# An antibody Fv against ribosomal RNA small subunit methyltransferase E

The target, from Gammaproteobacteria, possibly one domain of the protein: MRIPRIHHPERLIVGSQIALSDDAANHVGRVLRMTAGQHLQLFDGSNQVFDAVITEAGKKTLRLRCSVANLTIGNRRCISI

The starting Fv, numbered sequentially along each chain: VH: EVQLQQSGAELVRPGALVKLSCKASGFTFTNYAMHWVKQRPEQGLELIGWINPRQGKAIYDPKFQDKASITADTSSNTAYLQLSSLTSEDTAVYYCARMGYLYFDYWGQGTTLTVSS VL: DIKMTQSPSSMSASLGESVTITCKASRDIYNFLSWYQQKPWKSPKTLIYYADQLADGVPSRFSGSGSGQDYSLTISSLESDDTATYYCLQNKDDLSTFGSGTKLELK

Modelled complex:
Amino acid sequence: MRIPRIHHPERLIVGSQIALSDDAANHVGRVLRMTAGQHLQLFDGSNQVFDAVITEAGKKTLRLRCSVANLTIGNRRCISI
Amino acid sequence: EVQLQQSGAELVRPGALVKLSCKASGFTFTNYAMHWVKQRPEQGLELIGWINPRQGKAIYDPKFQDKASITADTSSNTAYLQLSSLTSEDTAVYYCARMGYLYFDYWGQGTTLTVSS
Amino acid sequence: DIKMTQSPSSMSASLGESVTITCKASRDIYNFLSWYQQKPWKSPKTLIYYADQLADGVPSRFSGSGSGQDYSLTISSLESDDTATYYCLQNKDDLSTFGSGTKLELK
């Protein structure tokens, strides 16, 4: 229900799978116990927030698929907006 | 308006090398992954690989690792597919496609490559 | 790699009927599945994404369902314009894989 917002140290790109940093992967995967199919938000210092869906949650890795900035799924398709 | 304009049809001999292009317009080229898809006559769709144009890093399906080279030129907003050591198995239509959030939201018109002895 | 088993490979149906095309993934893909329609000499067109979400401009007679490893595309009230080849695609992994395709012809 609550969607965590996670900082990503590199500029994000739509249509690629990305890997979280080791610290972020540990937080999301081990502390928050999130798994594939769950949603979170990313920000990369561009003043934009990206929606993301977890594609893989392993022991040392957590991978995501990232949306267009401004949460545009659903508006183009904004998810909730 | 988003457009992906692909280069024209190619007729080449076996063993040759060809470089196909996909010029993007109507969006920020460096914000989207660009994919290349192969479709042989009477066959289905196969992913070749894709590139992150901001980083210039490409990822390939293992079947194409030794066949294809994907590059991008951010100054011209163009992605490229280079195919080497061409054989009749490379005769196909090649598509570029932009990956949106969860699906390919825009496709190029396709480039027909014919490899003929 | 994730293998997609799409069935049937071809089918014929009459105007107004409903048909269902299935895709089975070799492992759970968590609804990271899309459906594409391709007509002869044309680029593919997205119908459904994220298993059951209708793409913009696509008629509601197209619907997707499924979860885990098993997914379906249903086309109700078939029209002649639906003659095409349909593909599923998993995009859970870095390297997406297509199903082998289903050719649909109307009688």
């Amino acid at each position: 229900m609550r969607i965590p917002r996670i900082h990503h140290p590199e500029r994000l790109i739509v249509g690629s799978q990305i890997a979280l940093s080791d610290d972020a992967a540990n937080h999301v995967g081990r502390v928050l116990r999130m798994t594939a199919g769950q949603h979170l938000q990313l920000f990369d210092g561009s003043n934009q927030v990206f929606d993301a869906v977890i594609t893989e949650a392993g022991k040392k890795t957590l991978r995501l698929r990232c949306s267009v900035a401004n949460l545009t799924i659903g508006n183009r398709r904004c998810i909730s907006i | 308006e988003v457009q992906l304009q692909q280069s024209g049809a190619e007729l080449v001999r076996p063993g040759a090398l060809v470089k196909l292009s996909c010029k993007a317009s109507g969006f920020t080229f460096t914000n989207y992954a660009m994919h290349w898809v192969k479709q042989r006559p009477e066959q289905g769709l196969e992913l070749i690989g894709w590139i992150n144009p901001r980083q210039g890093k490409a990822i390939y399906d293992p079947k194409f690792q030794d066949k294809a080279s994907i590059t991008a030129d951010t100054s011209s907003n163009t992605a490229y597919l280079q195919l080497s050591s061409l054989t009749s198995e490379d005769t196909a239509v090649y598509y570029c496609a932009r990956m949106g959030y969860l699906y390919f939201d825009y496709w190029g018109q396709g480039t027909t490559l014919t490899v003929s002895s | 790699d994730i293998k997609m088993t799409q069935s049937p490979s071809s089918m014929s149906a009459s105007l107004g009927e409903s048909v269902t095309i299935t895709c089975k993934a070799s492992r759970d893909i968590y609804n990271f599945l899309s459906w594409y329609q391709q007509k002869p000499w044309k680029s593919p067109k997205t119908l459904i994404y994220y298993a059951d979400q209708l793409a913009d401009g696509v008629p509601s007679r197209f619907s997707g369902s499924g979860s885990g490893q098993d997914y379906s595309l249903t086309i109700s009230s078939l029209e002649s314009d639906d003659t095409a080849t349909y593909y599923c695609l998993q995009n859970k992994d870095d390297l997406s894989t297509f199903g082998s395709g289903t050719k649909l012809e109307l009688k």

All structures and binding effects described here come from computation rather than experiment.

## Around the heavy-chain loops

The first trial pairs heavy-chain Trp50→Asn with heavy-chain Leu102→Arg. Trp50 rests against the target's Ser16, while Leu102 only grazes its Arg65. The pair is predicted to bind far more weakly than the starting design, which remains the baseline. No reliable pose emerges. Losing a broad ring or bringing a positive charge near Arg65 could each be responsible.

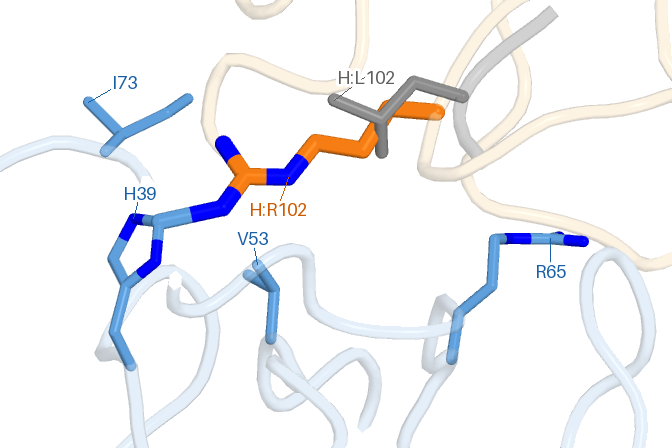
Heavy-chain Leu102→Arg near target Val53 and Arg65, with the old side chain gray, the new one orange and target residues blue. These views use one predicted model apiece and draw its polar contacts as dashes; the description keeps to bonds found in a majority of the models.

Next comes heavy-chain Ala33→Trp. The alanine shares a backbone hydrogen bond with target Val14 and lies against Gly15. This mutation is expected to hurt badly, and its pose is uncertain. Where two backbones approach so closely, there is probably no room for an indole ring.

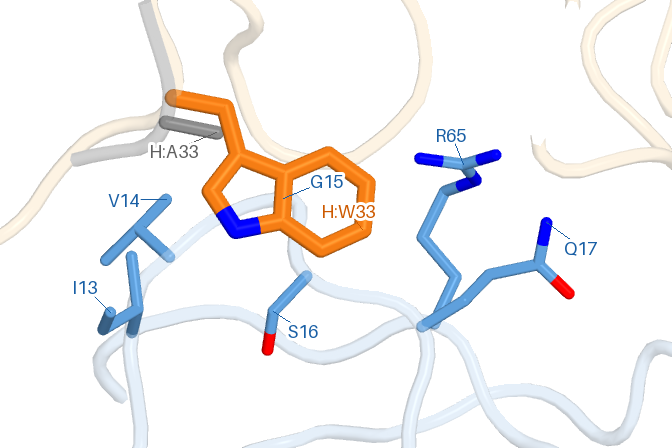
Heavy-chain Ala33→Trp beside target Val14, Gly15 and Ser16.

Trial 3 combines heavy-chain Tyr101→Val and Tyr106→Phe with light-chain Tyr49→Arg. Only Tyr101 has steady contacts, with target Val53, Cys66 and Ser67. The combination comes out behind in the prediction, without a dependable pose. Valine may be too short to cover that strand surface, though the other mutations could contribute.

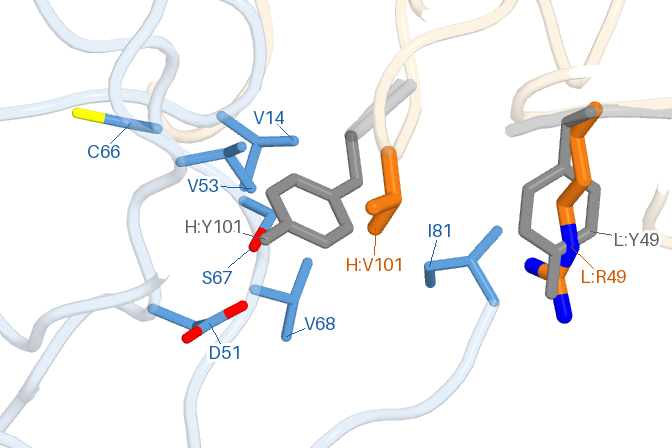
Heavy-chain Tyr101→Val and light-chain Tyr49→Arg, with target Val53, Cys66, Ser67 and Ile81.

Trial 4 makes three heavy-chain mutations: Asn31→Ile, His35→Asn and Asn52→Asp. On the target, Asn31 bonds backbone to backbone with Val14, His35 brushes Gly15, and Asn52 leans on Ile13. The set is predicted to impair binding. Ile31 and Asp52 keep their predecessors' contacts, and Asn35 has no steady partner. These small differences explain little, although a charge beside hydrophobic Ile13 may be costly.

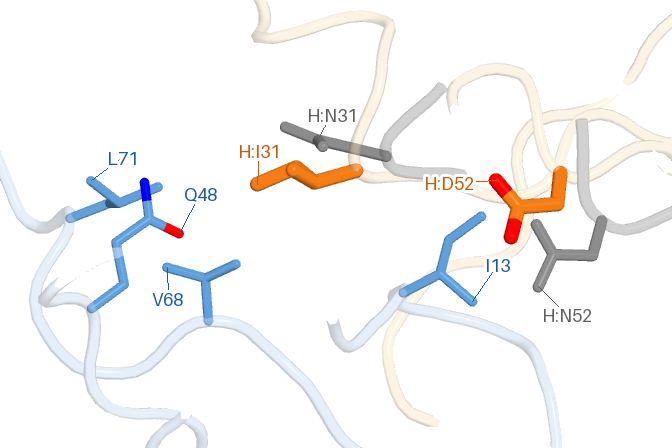
Heavy-chain Asn31→Ile and Asn52→Asp, with target Ile13 and Val68.

Heavy-chain Asn52→Phe then alters the contact with target Ile13 on its own. Weaker binding is predicted, and the complex cannot be placed with confidence. Phenylalanine would ordinarily suit an isoleucine neighbor, so the site may need something compact as well as neutral.

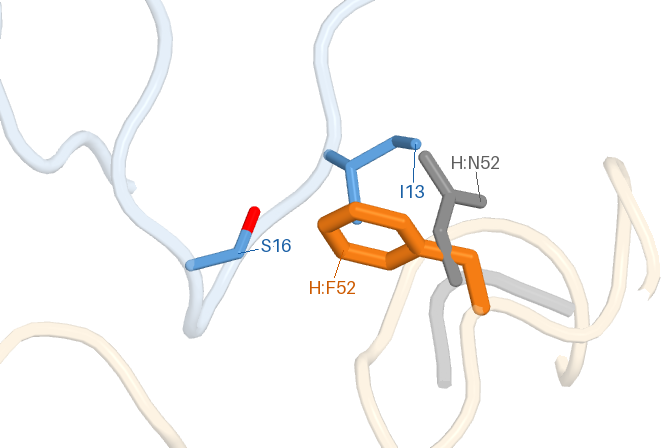
Heavy-chain Asn52→Phe near target Ile13 and Ser16.

## The light-chain contacts

Trial 6 is light-chain Phe32→Trp, at a ring lying across target Val53, Ile54 and Thr55. It falls far behind the baseline in the prediction. With no trustworthy pose the reason is tentative, but the larger ring may not fit against this strand.

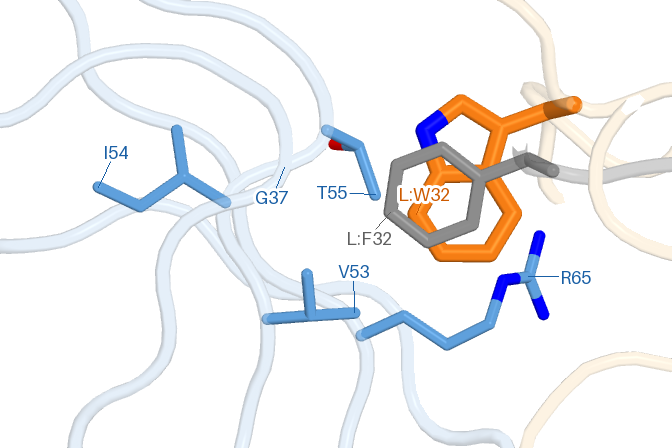
Light-chain Phe32→Trp over target Val53, Ile54 and Thr55.

Light-chain Tyr30→Met and Asp94→Asn come together in trial 7. Tyr30 touches target Ala36, while Asp94 contacts and hydrogen-bonds to target Gln17 and forms a salt bridge with Arg63. The pair is expected to hurt, and the pose is again unresolved. Neutral asparagine cannot keep the salt bridge, a plausible cost that cannot be separated from the methionine's effect.

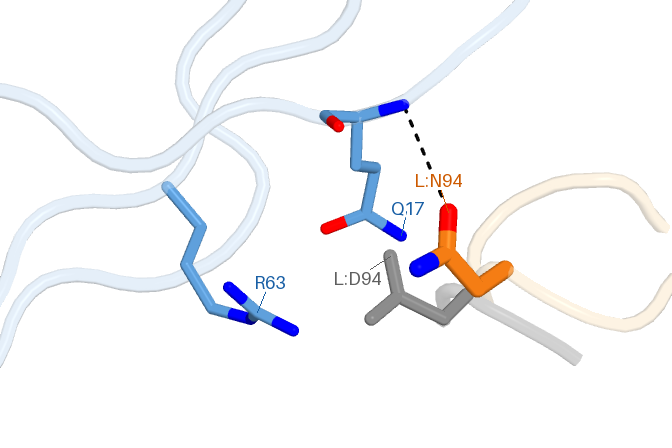
Light-chain Asp94→Asn beside target Gln17 and Arg63.

Trial 8 is light-chain Lys92→Gln. The lysine's backbone hydrogen-bonds to target Gln17, and its side chain to the backbone of target Thr55. This design is predicted to bind more tightly and becomes the baseline. Gln92 keeps both bonds, and heavy-chain Tyr101 gains one to the backbone of target Val53. A neutral amide may serve Thr55 at a lower cost in shed water than a charged amine does.

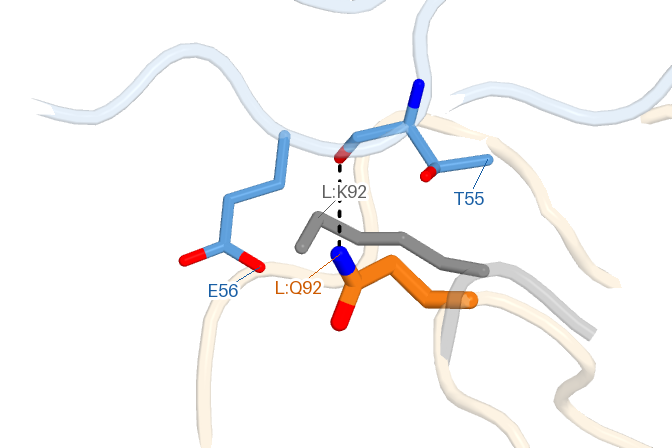
Light-chain Lys92→Gln beside target Thr55 and Glu56.

Light-chain Tyr30→Trp follows, enlarging the ring on target Ala36. It is predicted to impair binding severely. Trp30 still reaches Ala36, but heavy-chain Tyr101 loses its packing against target Ala52 and Val53, along with the new hydrogen bond. Extra bulk here seems to shift the Fv enough to disturb the other chain.

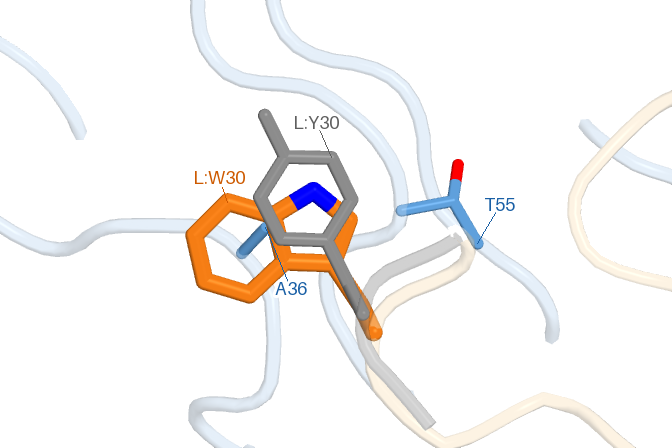
Light-chain Tyr30→Trp near target Ala36 and Thr55.

## The target's loop and strand face

Trial 10 joins heavy-chain Arg54→Tyr and Tyr101→Ile. Arg54 lies against target Arg11, despite their like charges, and hydrogen-bonds to the backbone of Leu12. Tyr101 covers target Ala52, Val53 and Arg65 through Ser67, bonding to the Val53 backbone. Much weaker binding is predicted. Tyr54 keeps the Arg11 contact without the Leu12 bond, and Ile101 touches only Ser67. Heavy-chain Asn31 gains a bond to Arg11, but light-chain Asp94 loses contacts with target Gln17. The shrunken footprint at position 101 is a likely contributor.

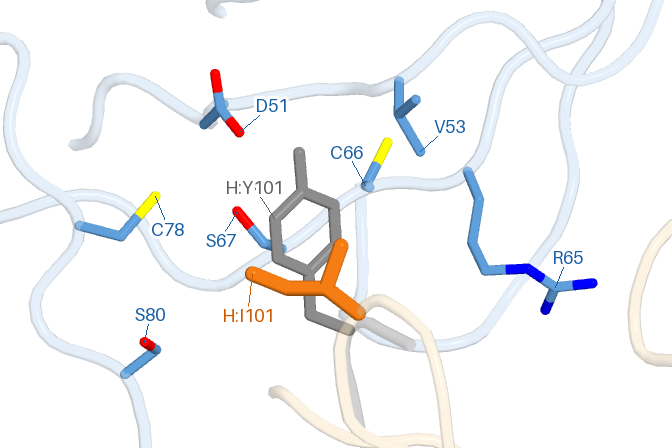
Heavy-chain Tyr101→Ile, with target Val53, Arg65, Cys66 and Ser67.

Trial 11 combines heavy-chain Tyr32→Gly with light-chain Phe32→Trp and Asn91→His. Tyr32 touches target Val14, Phe32 covers target Val53 through Thr55, and Asn91 lies against target Arg65, bonding to it through its own backbone. The prediction puts this design far behind, with no settled pose. The tryptophan alone was already very costly, so little can be learned about its companions.

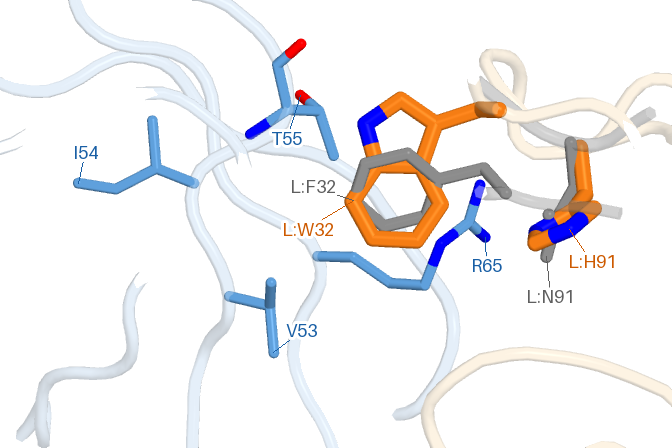
Light-chain Phe32→Trp and Asn91→His, with target Val53, Thr55 and Arg65.

In trial 12, heavy-chain Ala33→Met accompanies light-chain Gln92→His. Ala33 sits against target Val14 and Gly15, and Gln92 bonds to target Gln17 and Thr55. Together they are expected to hurt greatly. His92 keeps both bonds and packs against Thr55, but Met33 trades its backbone bond and Gly15 contact for target Ile13 and Ser16. Some contacts appear elsewhere, while heavy-chain Trp50 leaves Ser16 and heavy-chain Tyr101 loses its bond to target Val53. As with tryptophan, a larger residue at position 33 probably holds the backbones apart.

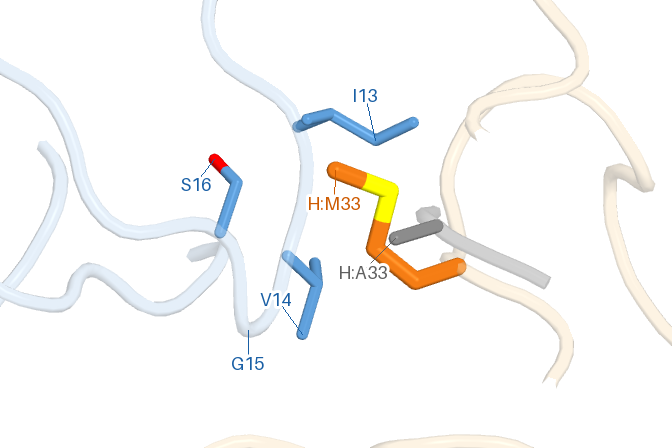
Heavy-chain Ala33→Met against target Ile13 through Ser16.

Heavy-chain Arg54→Glu reverses the charge beside target Arg11, at the side chain that bonds to the target's Leu12 backbone. The mutation is predicted to impair binding. Glu54 does form a salt bridge with Arg11, and heavy-chain Thr30 and Asn31 add hydrogen bonds to it, but the Leu12 bond disappears, as it does with tyrosine. That bond may be worth more than a charge pair likely to be exposed to water.

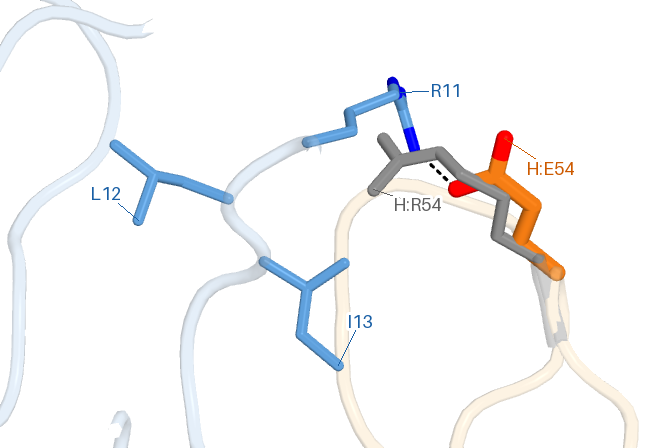
Heavy-chain Arg54→Glu beside target Arg11 and Leu12.

Trial 14 brings together heavy-chain Tyr101→Ile and light-chain Ala51→Lys and Gln92→Leu. Tyr101 spans the target's strands around Val53 and Cys66, Ala51 has no steady partner, and Gln92 bonds to target Gln17 and Thr55. This design is predicted to bind far more weakly. Ile101 reaches only target Val68, and Lys51 finds no partner either. Leu92 loses both original bonds, instead touching Thr55 and bonding through its backbone to target Arg65. Losses at positions 101 and 92 plausibly outweigh the few contacts gained nearby.

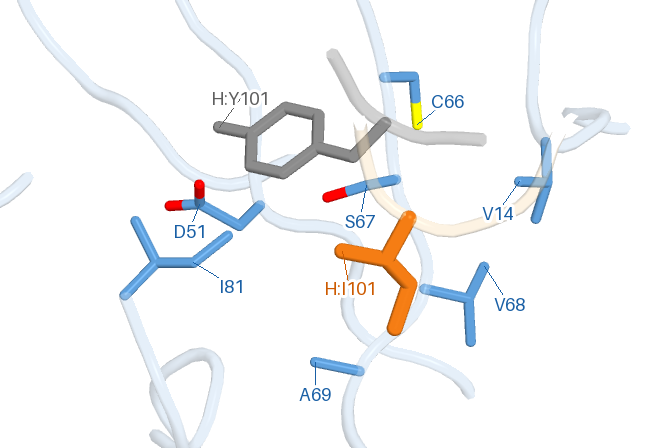
Heavy-chain Tyr101→Ile, with target Cys66, Ser67 and Val68.

## CDR-H1 and the neighboring loops

Trial 15 pairs heavy-chain Tyr32→Phe with light-chain Asp93→Arg. Tyr32 rests on target Val14, and the backbone of Asp93 bonds to target Arg65. The pair comes out ahead in the prediction and becomes the baseline. Phe32 touches both Val14 and target Val68. Arg93 keeps the backbone bond while packing against target Glu56 and forming a salt bridge with it, and light-chain Asp94 gains a backbone bond to target Gln17. A less polar ring suits valines and a positive charge suits glutamate, so either mutation may contribute.

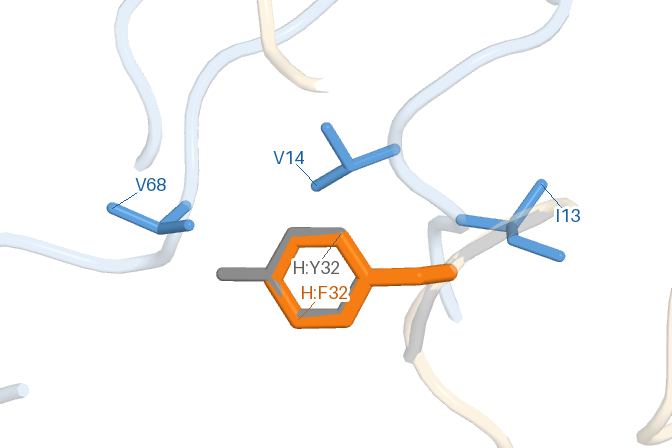
Heavy-chain Tyr32→Phe near target Val14 and Val68.

Trial 16 combines heavy-chain Asn31→Leu with light-chain Tyr30→Val and Gln53→Asn. Asn31 offers only its backbone bond to target Val14, Tyr30 touches target Ala36, and Gln53 has no steady contact. The set is predicted to improve binding, and all three are carried forward. Leu31 keeps the bond and settles against target Val14, Phe50 and Val68, though heavy-chain Phe32 gives up Val68. Val30 still meets Ala36, and Asn53 skims target Ile81. Filling a hydrophobic patch that isoleucine did not reach in trial 4 is a plausible explanation, but leucine is not tested alone.

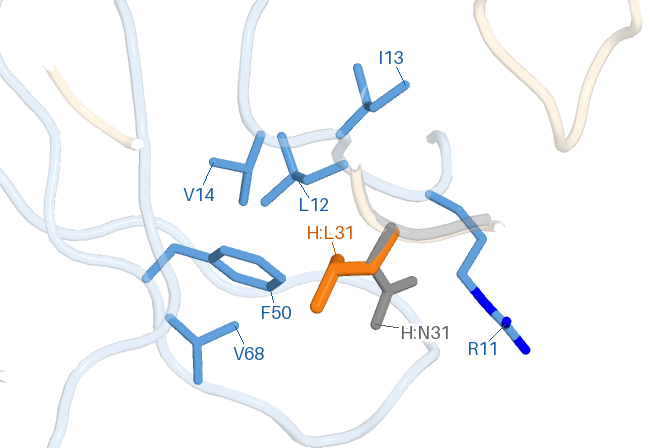
Heavy-chain Asn31→Leu beside target Val14, Phe50 and Val68.

Trial 17 is heavy-chain Leu102→Phe, where the leucine makes only glancing contact with target Val53. It is expected to hurt substantially, so the baseline stands. Phe102 packs against Val53, but heavy-chain Leu31 loses its packing with target Val14 and Val68, and heavy-chain Tyr101 loses a bond to the target's Ala52 backbone. The ring probably acts as a wedge, gaining one contact at the expense of others.

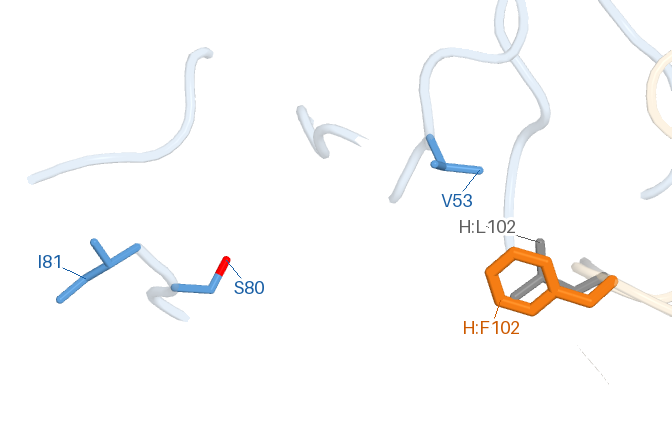
Heavy-chain Leu102→Phe near target Val53 and Ile81.

## What the target wants from a binder

The best design overall is that of trial 16: VH: EVQLQQSGAELVRPGALVKLSCKASGFTFTLFAMHWVKQRPEQGLELIGWINPRQGKAIYDPKFQDKASITADTSSNTAYLQLSSLTSEDTAVYYCARMGYLYFDYWGQGTTLTVSS VL: DIKMTQSPSSMSASLGESVTITCKASRDIVNFLSWYQQKPWKSPKTLIYYADNLADGVPSRFSGSGSGQDYSLTISSLESDDTATYYCLQNQRDLSTFGSGTKLELK

It carries heavy-chain Asn31→Leu and Tyr32→Phe, and light-chain Tyr30→Val, Gln53→Asn, Lys92→Gln and Asp93→Arg. It is predicted to bind far more tightly than the start, with a confidently modelled interface.

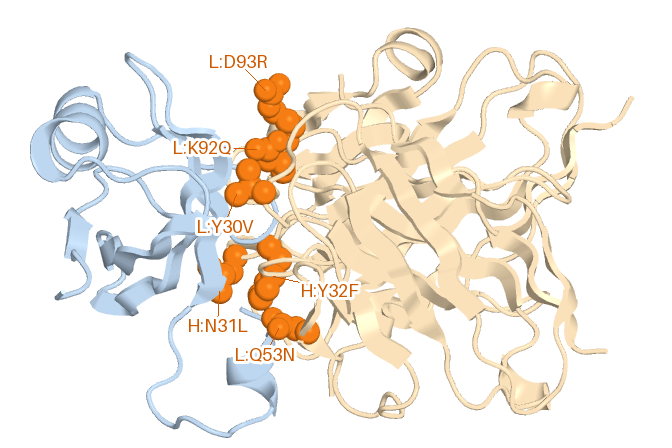
The whole final complex, with the target pale blue, the binder pale orange and side chains that differ from the start as orange spheres.

Along the target's Arg11–Gln17 loop, the predictions favor a close backbone approach. In the heavy chain, that means alanine at 33, a compact neutral residue at 52, and arginine at 54 to bond with the target's Leu12 backbone. The best design also keeps Trp50 on target Ser16 and Met99 on target Gly15, and presents Leu31 and Phe32 to the hydrophobic patch around target Val14.

On the strands, the predictions favor heavy-chain Tyr101, with its broad ring and hydrogen bonds, and light-chain Phe32. Every design replacing Tyr101 falls behind, though always with other mutations present. CDR-L3 supplies backbone bonds to target Gln17 and Arg65 and does best with neutral, polar Gln92, with Arg93 facing target Glu56, and with Asp94 retained. Of the adopted mutations, only Lys92→Gln is shown to help the prediction by itself.

The predictions disfavor extra bulk at heavy-chain 33, 52 and 102 and at light-chain 30 and 32. They also warn against judging a mutation by its new contacts alone: a salt bridge or an added ring can cost more in existing backbone bonds and packing than it brings.